Student: The target is amino-acid acetyltransferase from Pseudomonadota: MLGEIERRLEEQRAGRMLPFTVLDEEGVPAGMTTYMNIDAKSPRVEIGSTWYARRVQRTALNTQCKRLLLEHAFEVLGCIAVEFRTSSFNRASRQAIERIGAKPDGILRNHSRHSNGTLRDTCVYSILESEWPGVRVQLDAMLGKHAQ

The starting minibinder is: SVYLDLNRPGAIRNFSIEQLEFTIKEAKKVIEEMEEDGSEEAEENLDYMKDFLEILKEVLKEKKEEEARQ

Co-folded model of the target and the binder:
């Protein structure tokens, strides 16, 4: 435990990881999400280490967060790609990632272990800078949906 | 609208004492939810949320001291 805490602090100090607290429009904490695997040379980032409270899980909050993080990554940081990673067995996460327009880069077989010790395959997806304008339109449509 | 805060004093420095007190109460509830969740995602983020709670407390203390000097 102590070594993991120090490793995370080193990652943050080295600029390889940047966690965000998600606050709703009233300023109430609703979750966490993170730029991780930050590579300033490319540049590129991963969006991951995401958790949302139950009260916001059936709201547009996750989509709003993705919209903000992707816009900043592509339009301010000039990223050539943004990555998403999830377990190969996490169907809901894979579907959510694909729904916003990310495309699979590959599967890292026996990449890590789940917390229970079983082996984990990691699916890697990305959105490319050339795709961002279309993804932005899709995200804005999802956020501005109009039932009449 | 939603806010993304960097786990550093930023937008919350503009909160009133009442807002900070409310936000602290809600952050404690979120921490309890994360502790009960037990998922890898909750475990990965628990320390960051606790750090955010401590920042909130520090900002609240500073605002109360500032108000008391007036």
């Amino acid at each position: 435990m102590l070594g993991e805490i120090e490793r995370r602090l080193e990652e943050q100090r080295a600029g390889r990881m940047l966690p965000f607290t998600v606050l709703d429009e009233e300023g109430v904490p609703a979750g966490m999400t993170t730029y991780m695997n930050i590579d300033a040379k490319s540049p590129r980032v991963e969006i991951g280490s995401t958790w949302y409270a139950r009260r916001v899980q059936r709201t547009a909050l996750n989509t709003q967060c993705k919209r903000l993080l992707l816009e900043h990554a592509f339009e301010v940081l000039g990223c050539i790609a943004v990555e998403f990673r999830t377990s190969s067995f996490n169907r809901a996460s894979r579907q959510a990632i694909e729904r916003i327009g990310a495309k699979p880069d590959g599967i890292l077989r026996n990449h890590s272990r789940h917390s229970n010790g079983t082996l984990r395959d990691t699916c890697v997806y990305s959105i490319l800078e050339s795709e961002w304008p279309g993804v932005r339109v899709q995200l804005d449509a999802m956020l501005g949906k109009h039932a009449q | 609208s939603v806010y993304l805060d960097l786990n550093r004093p930023g937008a919350i420095r503009n909160f009133s004492i009442e807002q900070l007190e409310f936000t602290i109460k809600e952050a404690k509830k979120v921490i309890e939810e994360m502790e009960e969740d037990g998922s890898e995602e909750a475990e990965e983020n628990l320390d960051y949320m606790k750090d955010f709670l401590e920042i909130l407390k520090e900002v609240l203390k500073e605002k109360k001291e500032e108000e008391a000097r007036q």

All structures and binding effects here are computed, not measured, and may be mistaken.

What does N7L/E41K/N45D do to the binder?

Tutor: This design is expected to be a weaker binder than the start, which remains the incumbent. Originally, binder N7 has no steady contact, E41 rests against target W51, and N45 touches target M32 and hydrogen-bonds to the S49 backbone. The mutant cannot be placed reliably, and no single mutation can be blamed.

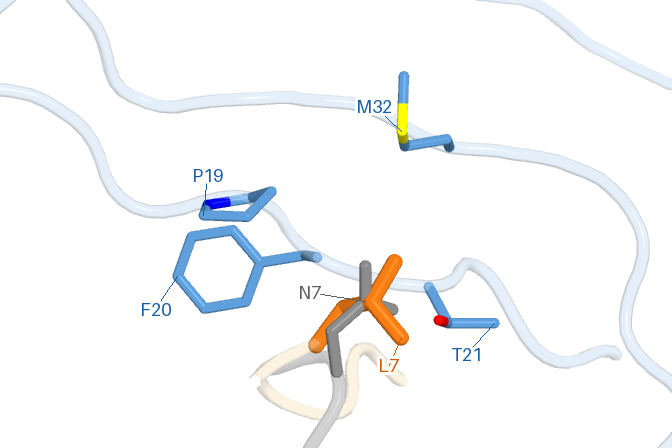
N7L near target P19, F20 and T21, with the old side chain gray, the new one orange and target residues blue. Dashes in these pictures mark polar contacts in a single prediction; the description keeps to bonds found in a majority of the models.

Student: What about L4E?

Tutor: Predicted binding is about the same, so L4 stays. The leucine, on the binder's strand, nestles among target F20, V22, C65, L68 and L69, whereas glutamate only grazes the target. Losing that hydrophobic packing looks costly, so the contacts don't explain the result.

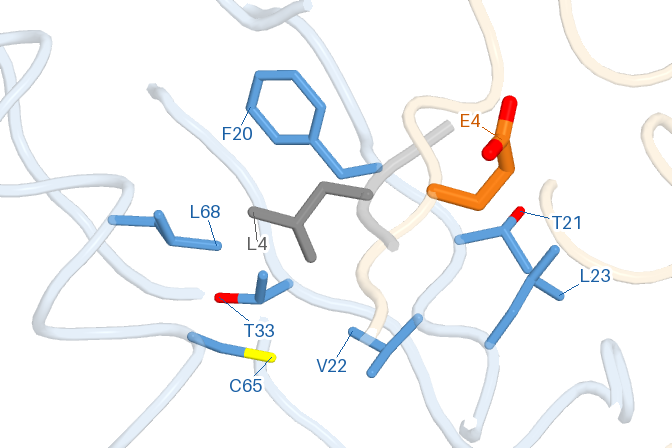
L4E with target F20, V22, C65 and L68.

Student: And V30Y, in the first helix?

Tutor: It is expected to be a far weaker binder. Binder V30 sits against target W51, and with tyrosine no dependable binding mode emerges. The larger ring plausibly lacks room.

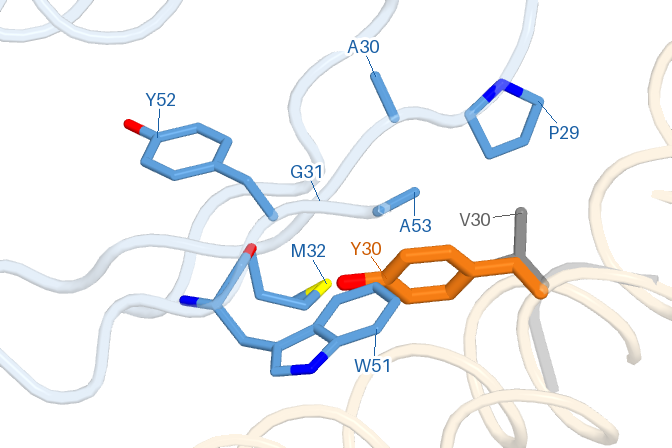
V30Y, laid onto the earlier design's pose, near target P29, M32 and W51.

Student: How does E26I/A27S/E33K fare?

Tutor: We expect a weaker binder. In the incumbent's first helix, E26 touches target V28, A27 brushes target P29, and E33 meets target W51 and A53 while forming a salt bridge with R54. Lysine could repel that arginine, but the mutant's placement is uncertain and the three effects can't be separated.

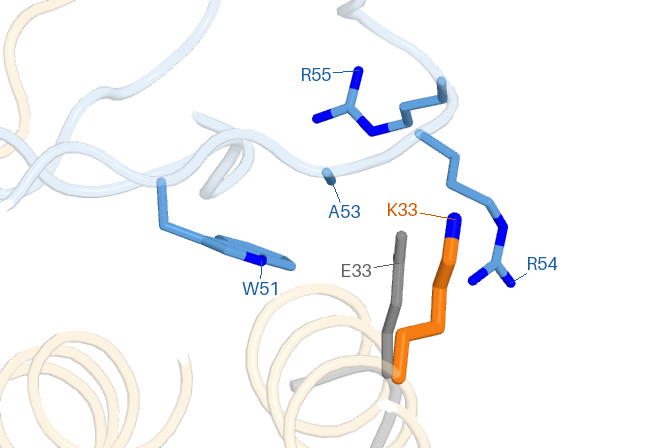
E33K, laid onto the earlier design's pose, near target W51, A53 and R54.

Student: What happens with Y48R, in the second helix?

Tutor: This is expected to be a far stronger binder, and it becomes the incumbent. The tyrosine lies against target M17, P19 and M32. Arginine keeps the P19 and M32 contacts and adds hydrogen bonds to target T34 and S49. It seems to suit a mixed surface, laying its stem on nonpolar groups while its tip reaches polar ones. Binder T23 also gains a hydrogen bond to the target's G27 backbone.

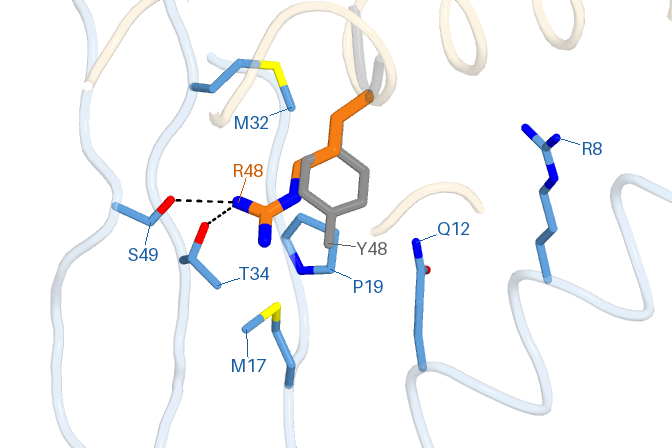
Y48R with target M17, P19, M32, T34 and S49.

Student: What does D5V do on top of that?

Tutor: It gives what is expected to be a stronger binder, and is carried forward. Either residue on the binder's strand makes a backbone hydrogen bond with target T21, but valine also presses against target L23. That hydrophobic contact and valine's preference for strands probably help, even though binder F15 and T23 let go of target G27, and binder E44 loses its bond to target S49.

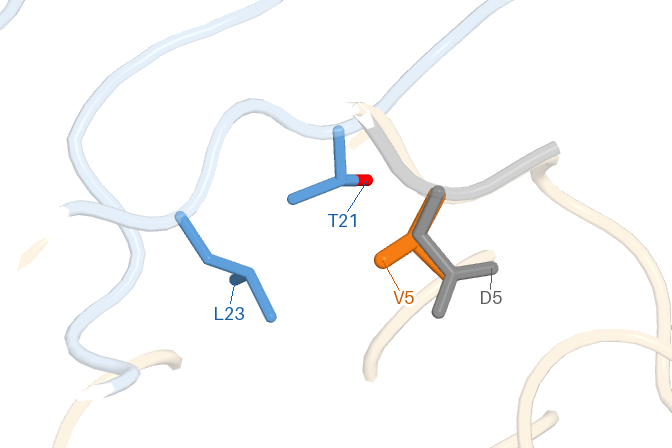
D5V beside target T21 and L23.

Student: And T23S/M49I/F52K?

Tutor: A far weaker binder is expected. In the incumbent, T23 touches target P29, M49 covers target T21 and M32, and F52 also meets T21. The mutant has no reliable placement. Putting a charge into this packed patch may hurt, though lysine's part isn't isolated.

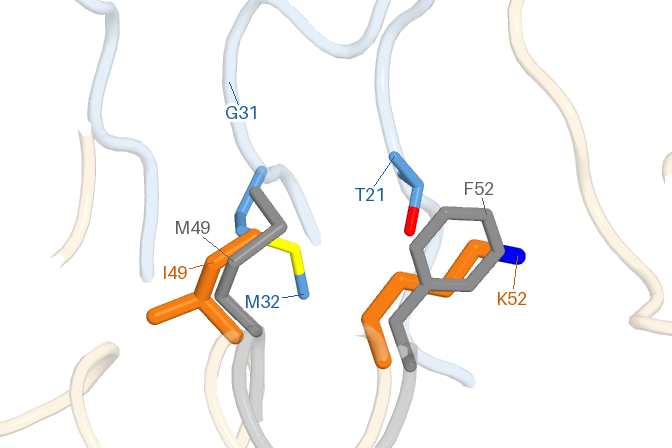
M49I and F52K near target T21, G31 and M32.

Student: What about V5A/E44R/F52H?

Tutor: That too is expected to be a far weaker binder. Binder A5 still touches target L23 but loses the backbone bond to T21, while H52 keeps its contact with T21. Binder R44 comes close to target R120, where like charges could repel. A salt bridge between binder D51 and target R8 also disappears. Any of these changes might contribute.

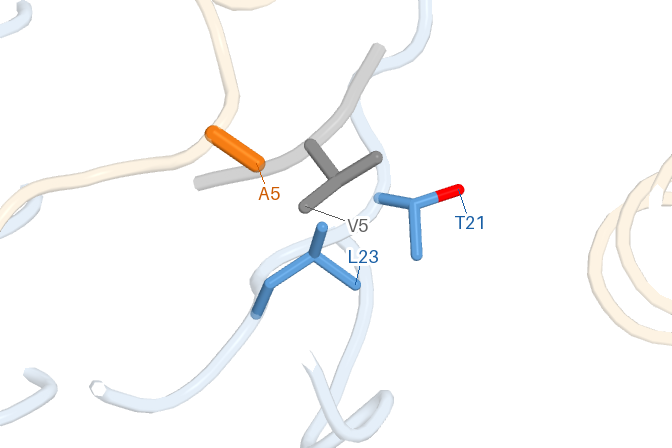
V5A near target T21 and L23, with the old binder laid onto the new pose.

Student: What does E26V do alone?

Tutor: The prediction is a far weaker binder. Valine keeps the glutamate's contact with target V28 and adds P29, so local packing doesn't explain it. Elsewhere, binder D51 loses its salt bridge with target R8, and binder E54 leaves target I5, so the cost may be indirect.

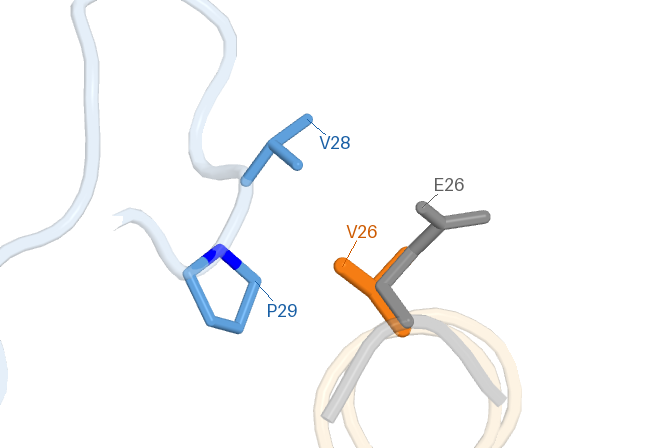
E26V beside target V28 and P29.

Student: And E41R, in the second helix?

Tutor: It is expected to bind about as well as the incumbent, and isn't kept. Both side chains lean on target W51, which suggests that this contact depends little on the sign of the charge.

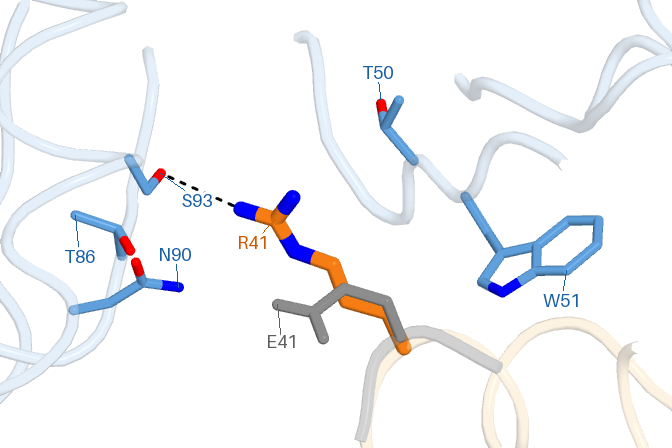
E41R near target T50 and W51.

Student: How does L6P/N7L/E32K turn out?

Tutor: The design is expected to be a stronger binder, and all three mutations enter the incumbent. Binder P6 keeps the contact with target F20 but gives up L18. In the adjoining loop, L7 retains the backbone bond to target P19 and trades a hydrogen bond with T21 for packing against target L9 and P19. Binder position 32 has no steady contact either way. The new hydrophobic packing is a plausible cause, but N7L is also in the weaker first design and can't take the credit alone.

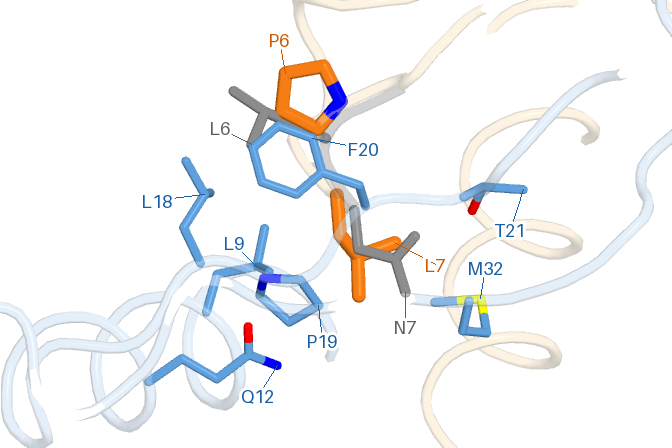
N7L and L6P with target L9, L18, P19, F20 and T21.

Student: What about T23V?

Tutor: Expected binding is essentially unchanged, and T23 stays. These similarly shaped side chains both reach target P29 from the first helix, so the hydroxyl appears dispensable here.

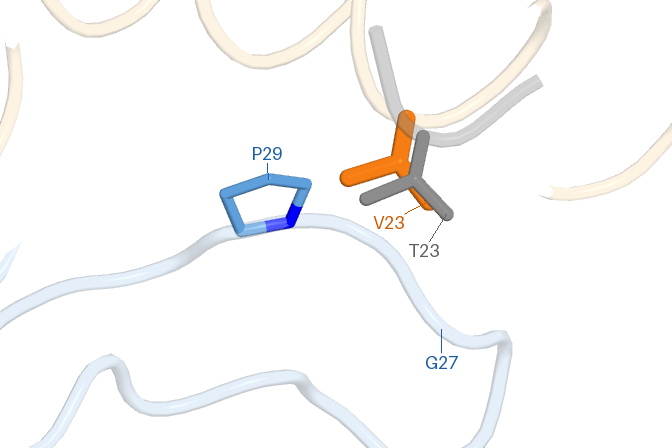
T23V near target G27 and P29.

Student: And E58V?

Tutor: An equally strong binder is predicted, more or less, so the incumbent stands. Glutamate and valine both touch target L2 from the second helix, and the more hydrophobic side chain finds no new partner.

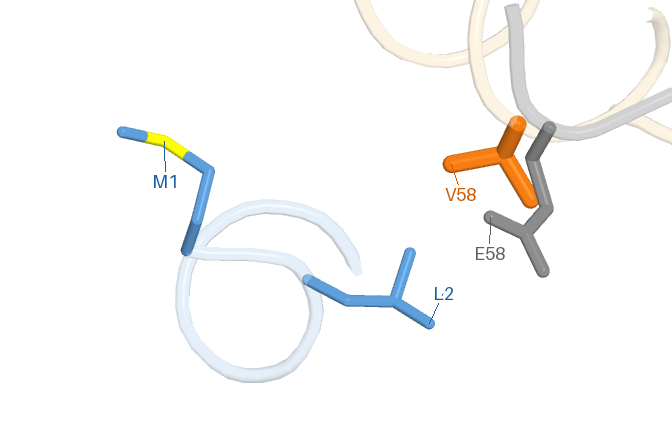
E58V beside target M1 and L2.

Student: What comes of V30W/D37F/M49N?

Tutor: It is expected to be a far weaker binder. The binder shifts, with W30 spreading across target P29 through M32, plus W51 and A53. Binder F37 loses the aspartate's hydrogen bond to W51, and N49 only skims target M32, where methionine covers both M32 and T21. The causes are entangled, but tryptophan's bulk may displace the helix, which would fit V30Y. More contacts need not mean a better fit.

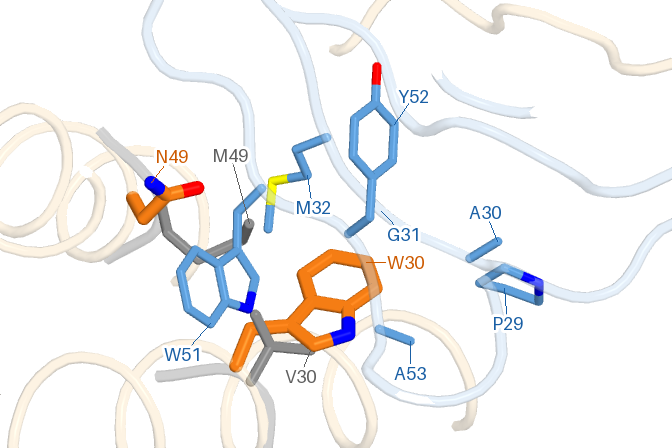
V30W and M49N near target P29, M32 and W51, with the old binder laid onto the new pose.

Student: What does L56A do?

Tutor: No real change in binding is expected, and it isn't adopted. Neither leucine nor alanine at this second-helix position makes steady contact with the target, although some contacts come and go elsewhere.

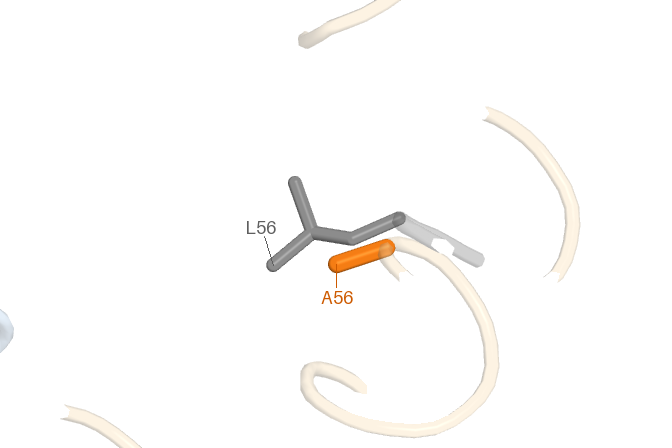
L56A, with no target residue close enough to be drawn.

Student: How about E54A?

Tutor: It is expected to be a comparable binder, so E54 remains. The glutamate rests on target I5, which alanine hardly reaches. That contact apparently contributes little.

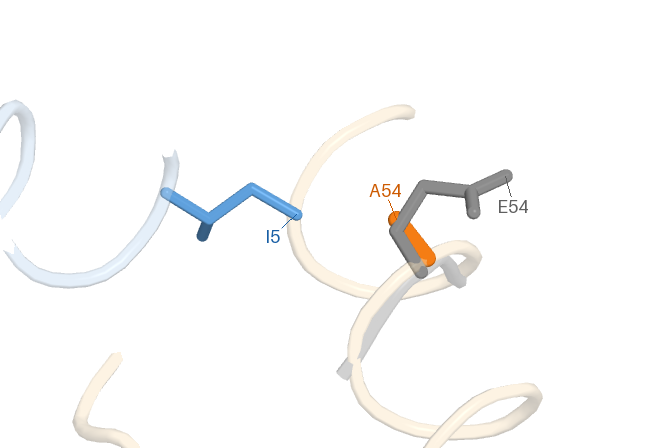
E54A beside target I5.

Student: And N45V?

Tutor: Predicted binding is about level with the incumbent, which stays. Binder N45 touches target M32 and W51 and hydrogen-bonds to the S49 backbone. Valine loses the bond but lies against all three, so packing may compensate.

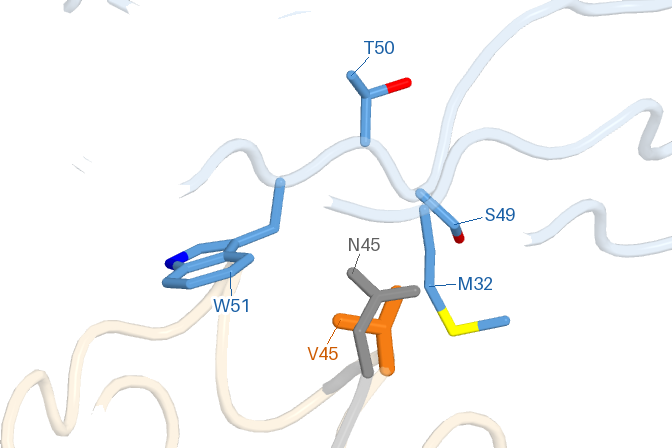
N45V with target M32, S49 and W51.

Student: Which design is best overall?

Tutor: The one carrying D5V/L6P/N7L/E32K/Y48R. It is expected to be a far stronger binder than the start, and its interface is modelled with confidence. Its sequence is: SVYLVPLRPGAIRNFSIEQLEFTIKEAKKVIKEMEEDGSEEAEENLDRMKDFLEILKEVLKEKKEEEARQ

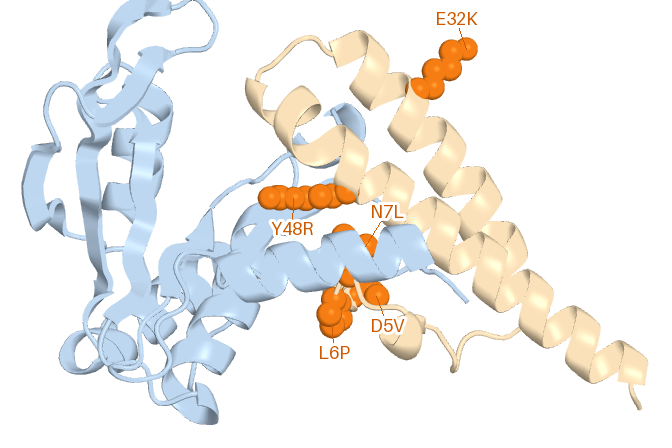
The whole final complex, with the target pale blue, the binder pale orange and side chains that differ from the start as orange spheres.

Student: So what does this target want from a binder?

Tutor: The predictions favor a strand and loop whose backbone at positions 3, 5 and 7 pairs with target L23, T21 and P19. Hydrophobic side chains suit this stretch: valine at 5 reaches target L23 and, less certainly, leucine at 7 helps by reaching target L9. On the helices, the clearest gain is arginine at 48, which combines packing against target P19 and M32 with hydrogen bonds to T34 and S49.

Around target W51, they favor a compact valine at binder position 30, and beside target V28, glutamate over valine at 26. Acidic E33 and D37 near target W51, and hydrophobic M49 and F52 over target T21, also look worth keeping in the binder, though that evidence comes from combined mutations. Binder positions 4, 23, 41, 45, 54, 56 and 58 each tolerate a substitution without predicted gain.

The predictions argue against a bulky aromatic at binder position 30. More tentatively, they disfavor polar replacements at 49 and 52, and positive charges at 33 and 44, which face target R54 and R120.